Recognition of a HAD-IB family hydrolase by a helical minibinder

The target is a HAD-IB family hydrolase from Cytophagales, or possibly one domain of it. The site is a largely hydrophobic helical stretch and an adjoining loop, with lysines nearby.

Target sequence: MVEKSRLALFDFDGTITTGDTFIPFIKYVRGKFTFWKGAILLSPYIVLYAIGAYPNWKLKQKFIRKYFKGMELAELEKYGKSFAKDILPGMIRSKAIEEINELNSLEYQLFIVTASHRSWILPWAEKFGFKVISTEWEVSNGRITGKLEGMNCYGEEKKSRIYNDLDLNSFEHIVGYGDTDGDIPMLSLCKKTKFKPFR

Starting binder, 76 residues: QLTEEEKERRRKLRRALRSLERSQAAAEAIKEDLRRRARRASGSGAEEYEYLYELVEEYMEDASEVIRIIRKRLRQ

The binder's second helix makes most of the initial contacts, with target K37, P44, Y45, L48, A53, Y54 and K66, while its first helix meets target P44 and I51. Each trial edits the incumbent, the best design so far. Every structure and binding outcome here is a computational prediction, not a measurement.

1. In terms of predicted binding, E65M is a step backward from the incumbent. Binder E65, on the second helix, lies against target Y45, and with methionine no reliable complex emerges. Methionine can cover an aromatic ring, so the loss suggests that this position needs an acidic or polar group.

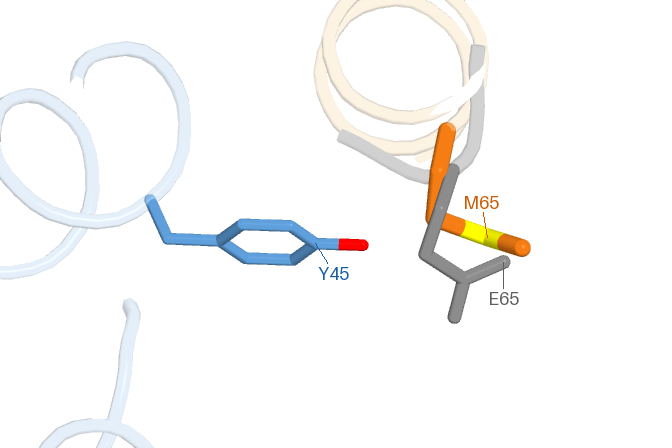
E65M beside target Y45, with the old side chain gray, the new one orange and target residues blue. These views use one predicted model apiece and draw its polar contacts as dashes; some don't hold up in repeat predictions, and the text doesn't count them.

2. With A16G+L20F, affinity is expected to decrease. On the binder's first helix, A16 grazes target V47 and I51, and L20 rests on target P44. The edited binder's placement is uncertain. Glycine may loosen the helix, or phenylalanine may crowd the proline.

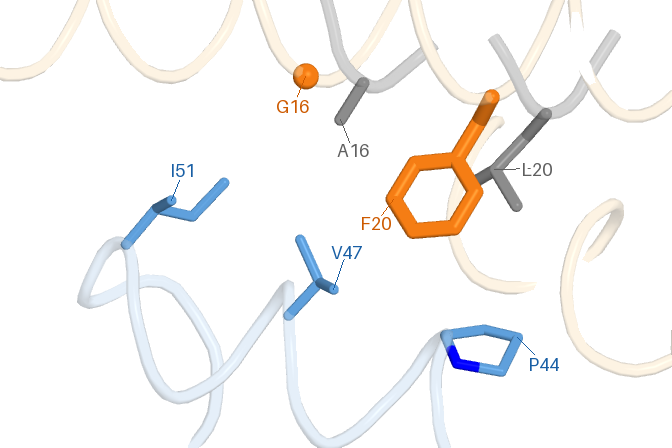
A16G+L20F with target P44, V47 and I51.

3. Introducing L13Q+R73Q raises predicted affinity, and this design becomes the incumbent. Binder Q13 lies against target I51 as leucine did. Binder Q73 keeps arginine's hydrogen bond to the backbone of target A53 but no longer packs there, and binder R9 loses its bond to the target I51 backbone. These contacts do not explain the gain, and neither edit can be credited alone.

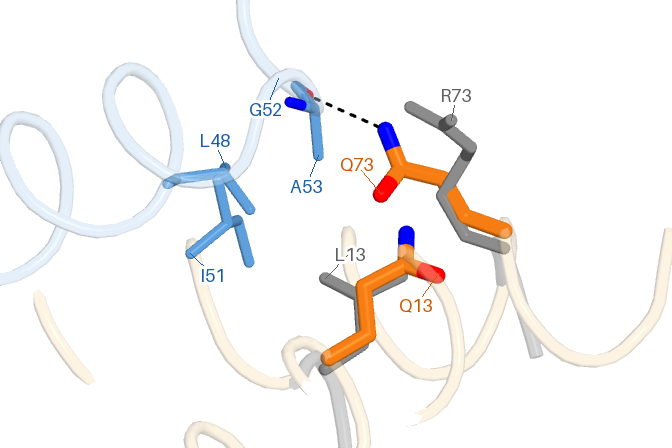
L13Q+R73Q with target L48, I51, G52 and A53.

4. If the binder acquires E58D+E65D, the complex is expected to be far less stable. In the incumbent, E58 forms a salt bridge with target K66, and E65 both touches and hydrogen-bonds to target Y45. The variant has no dependable binding geometry. Both edits preserve charge while shortening the side chain, which points to a problem of reach at one position or both.

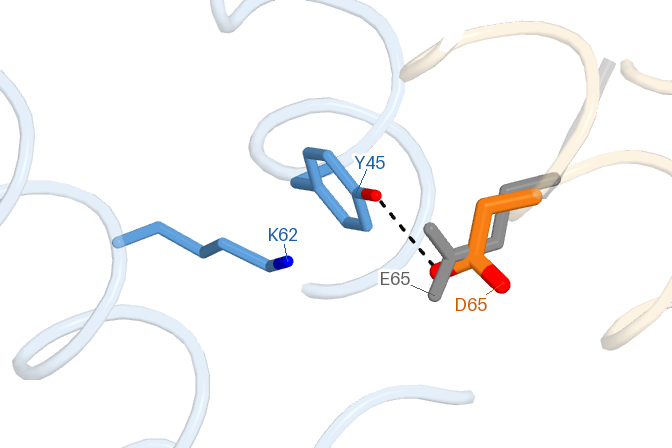
E65D with target Y45 and K62.

5. Given L20E+E58R, the binder is predicted to bind much worse. No convincing complex is found. Glutamate replaces the leucine on target P44, putting a charge by a nonpolar ring, while arginine brings a like charge to target K66 in place of a salt bridge. Either mismatch could be responsible.

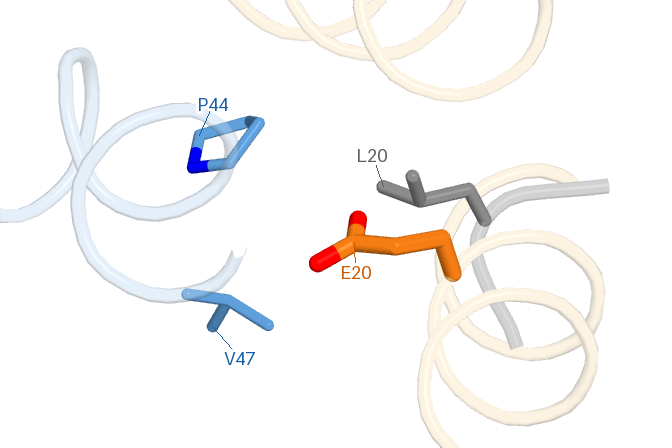
L20E with target P44 and V47.

6. For predicted binding, K12Y+E65G is a long step back from the incumbent. Binder K12 lies along target I51 and binder E65 engages target Y45, but the variant cannot be placed with confidence. Glycine removes the side chain facing Y45 and may weaken the helix, while tyrosine may fit poorly against I51.

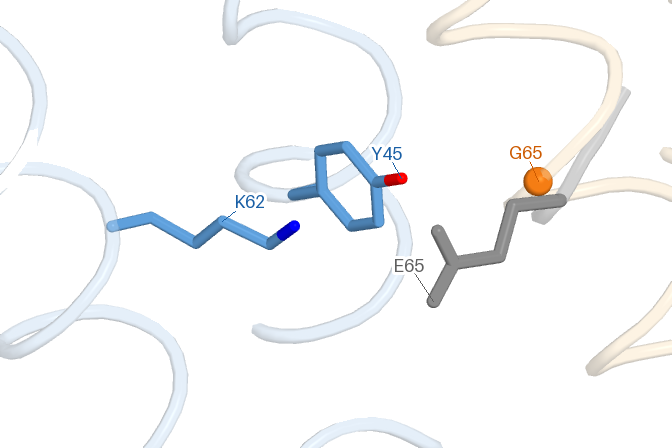
E65G with target Y45 and K62.

7. With L20G+L55Q, computed affinity falls. Binder G20 makes no lasting target contact, leaving target P44 without its leucine partner. On the second helix, L55 only brushes target K37 and L41, and Q55 brushes just L41. Binder Y59 gains packing on L41, but this apparently cannot offset the losses.

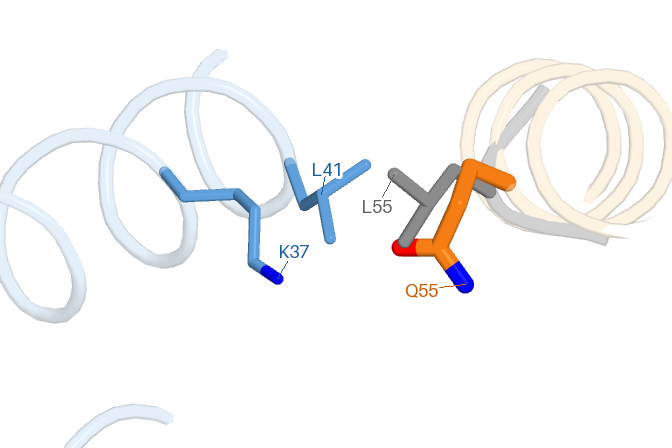
L55Q with target K37 and L41.

8. Introducing Y51M sharply lowers predicted affinity. Binder Y51, on the second helix, hydrogen-bonds to target K37, and with methionine the binding mode becomes uncertain. Methionine has no hydroxyl to offer, so a plausible reading is that K37 needs a polar partner somewhere on the binder.

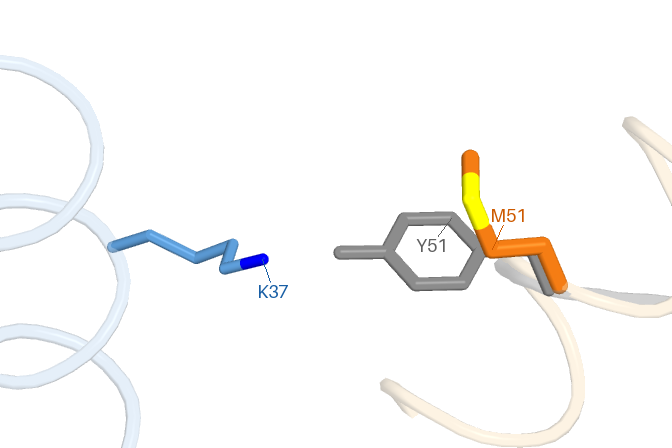
Y51M with target K37.

9. Should the binder acquire Q73E, the modelled complex is much less stable. Binder Q73 hydrogen-bonds to the backbone of target A53, whereas the glutamate variant yields no trustworthy pose. Glutamine and the original arginine can both donate a hydrogen bond to a backbone carbonyl. Charged glutamate cannot, which probably accounts for the loss.

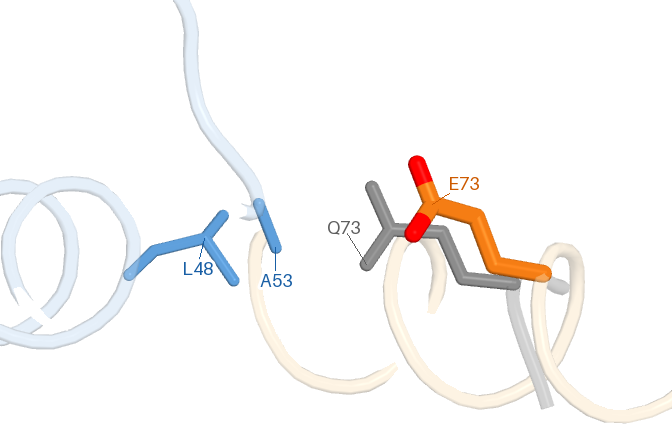
Q73E with target L48 and A53.

10. Given L55T+D62W, the binder is predicted to bind worse. Binder T55 stays as marginal to target K37 and L41 as leucine is. Binder D62, midway along the second helix, touches target Y45, and tryptophan extends that contact to target L42 and K62. The broader contact does not explain the decline, although the ring's bulk or threonine's poor fit to a helix might.

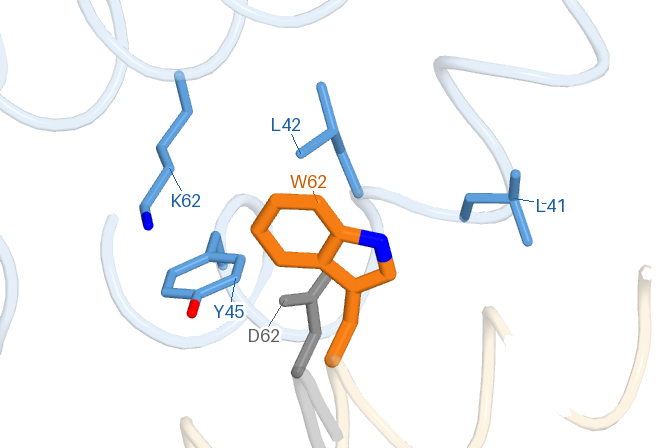
D62W with target L41, L42, Y45 and K62.

11. In terms of predicted binding, L55D is an improvement, and it is carried forward. Where leucine makes only glancing contact, binder D55 forms a salt bridge with target K37 and sits against target L41. Binder Y51 gives up its hydrogen bond to K37, so the lysine appears better served by a charged partner than by a neutral one.

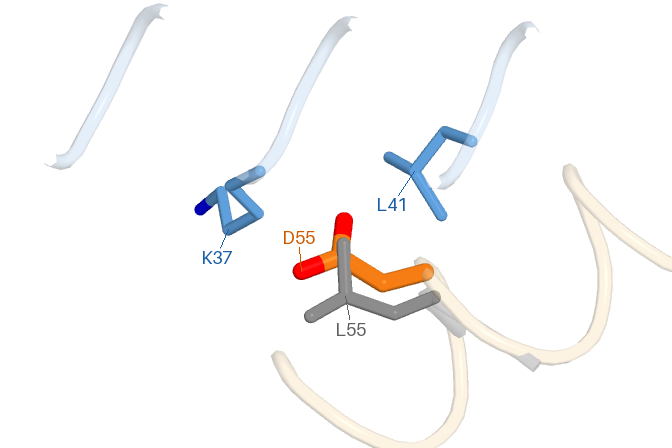
L55D with target K37 and L41.

12. With D55V+Y59M, affinity is expected to drop steeply. The complex is no longer modelled reliably. Valine cannot maintain the salt bridge to target K37, and methionine replaces the aromatic ring of binder Y59, which covers target L41 and P44. Both losses may matter, but the trial does not separate them.

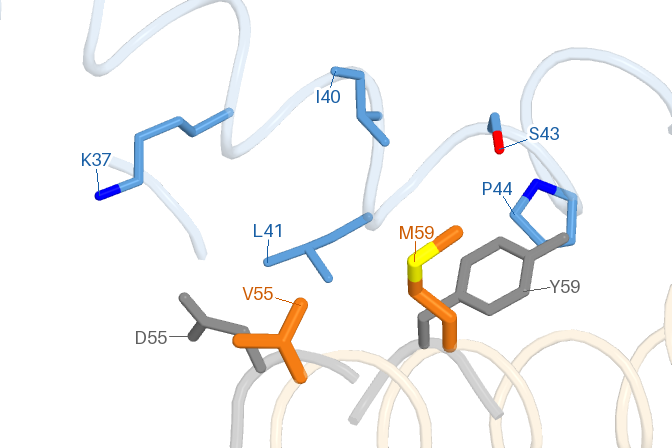
D55V+Y59M with target K37, I40, L41, S43 and P44.

13. Introducing R9M+D62N greatly raises predicted affinity, giving a new incumbent. Binder R9 merely skims target I51, G52 and A53, whereas M9 settles against G52. Binder N62 keeps aspartate's contact with target Y45, adds packing on target P44 and hydrogen-bonds to the backbone of target L41. An amide can donate such a bond where a carboxylate cannot, though the gain belongs to the pair of edits.

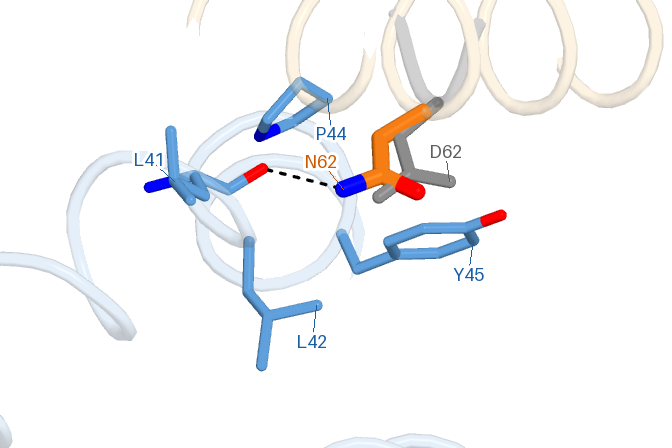
D62N with target L41, L42, P44 and Y45.

14. If the binder acquires A16L+N62E, the complex is expected to be less stable. Binder L16 packs against target V47 and L48, improving on alanine's faint contacts. Binder E62 touches and hydrogen-bonds to target Y45 but loses asparagine's hold on the target L41 backbone and P44. Binder D55 and Y59 also stop packing on L41, and binder A63 leaves P44, suggesting that one or both larger side chains displace the second helix.

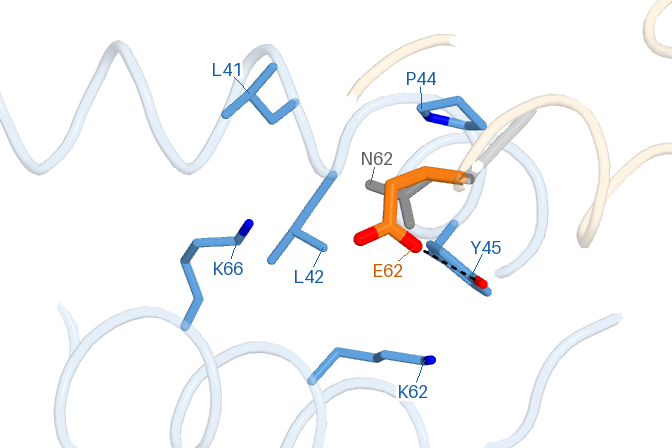
N62E with target L41, L42, P44, Y45, K62 and K66.

15. Given L20S+I70V, the binder is predicted to bind far worse. Binder L20 covers target P44 and binder I70 meets target L48, and with both made smaller, no well-defined complex results. The probable cause is lost hydrophobic packing at one or both positions.

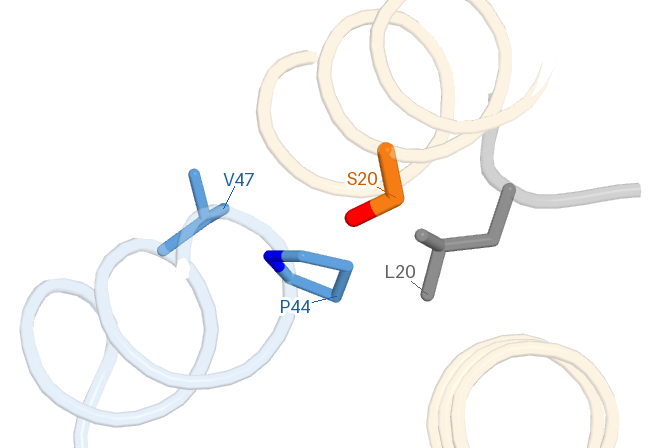
L20S with target P44 and V47.

16. For predicted binding, E65D is essentially neither a gain nor a loss, and the incumbent stays. Binder D65 keeps glutamate's contact with target Y45 and forms a hydrogen bond to it. Since the shorter acid is tolerated here, E58D becomes the likelier cause of the loss in trial 4, although the surrounding design has changed since then.

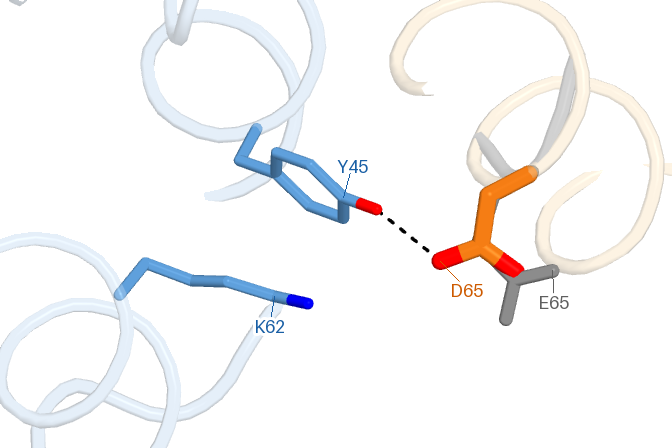
E65D with target Y45 and K62.

The best design is that of trial 13, which carries R9M+L13Q+L55D+D62N+R73Q. It has a confidently modelled interface and is predicted to bind far better than the starting binder.

Final sequence: QLTEEEKEMRRKQRRALRSLERSQAAAEAIKEDLRRRARRASGSGAEEYEYLYEDVEEYMENASEVIRIIRKQLRQ

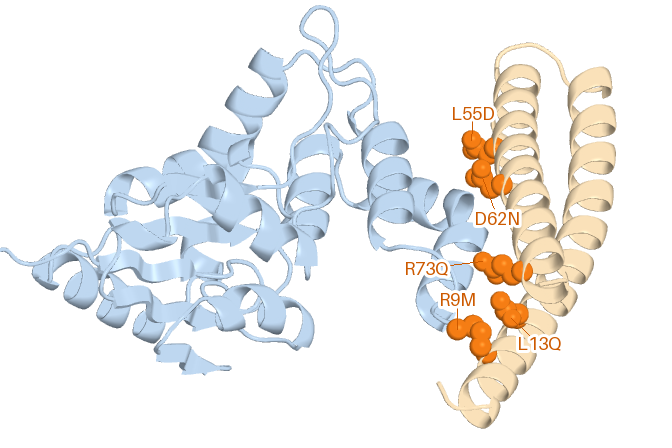
The final complex, with the target pale blue, the binder pale orange and side chains that differ from the start shown as orange spheres.

The predictions favor a nonpolar core over target L41, P44, Y45 and L48, supplied by binder L20, Y59, A63, V66, I69 and I70, while binder M9 and K12 cover target G52 and I51. Around this core they favor acids facing the target's lysines, with binder D55 at K37 and binder E58 at K66. Either acid serves at binder position 65, beside target Y45. The target backbone at L41 and A53 appears best met by the amides of binder N62 and Q73.

The predictions disfavor methionine at binder position 65, an acid at 73, and leaving target K37 without a polar partner. On the weaker evidence of paired edits, they also argue against replacing binder L20, shortening or reversing the charge of E58, and placing larger side chains at 62, even when these make new contacts.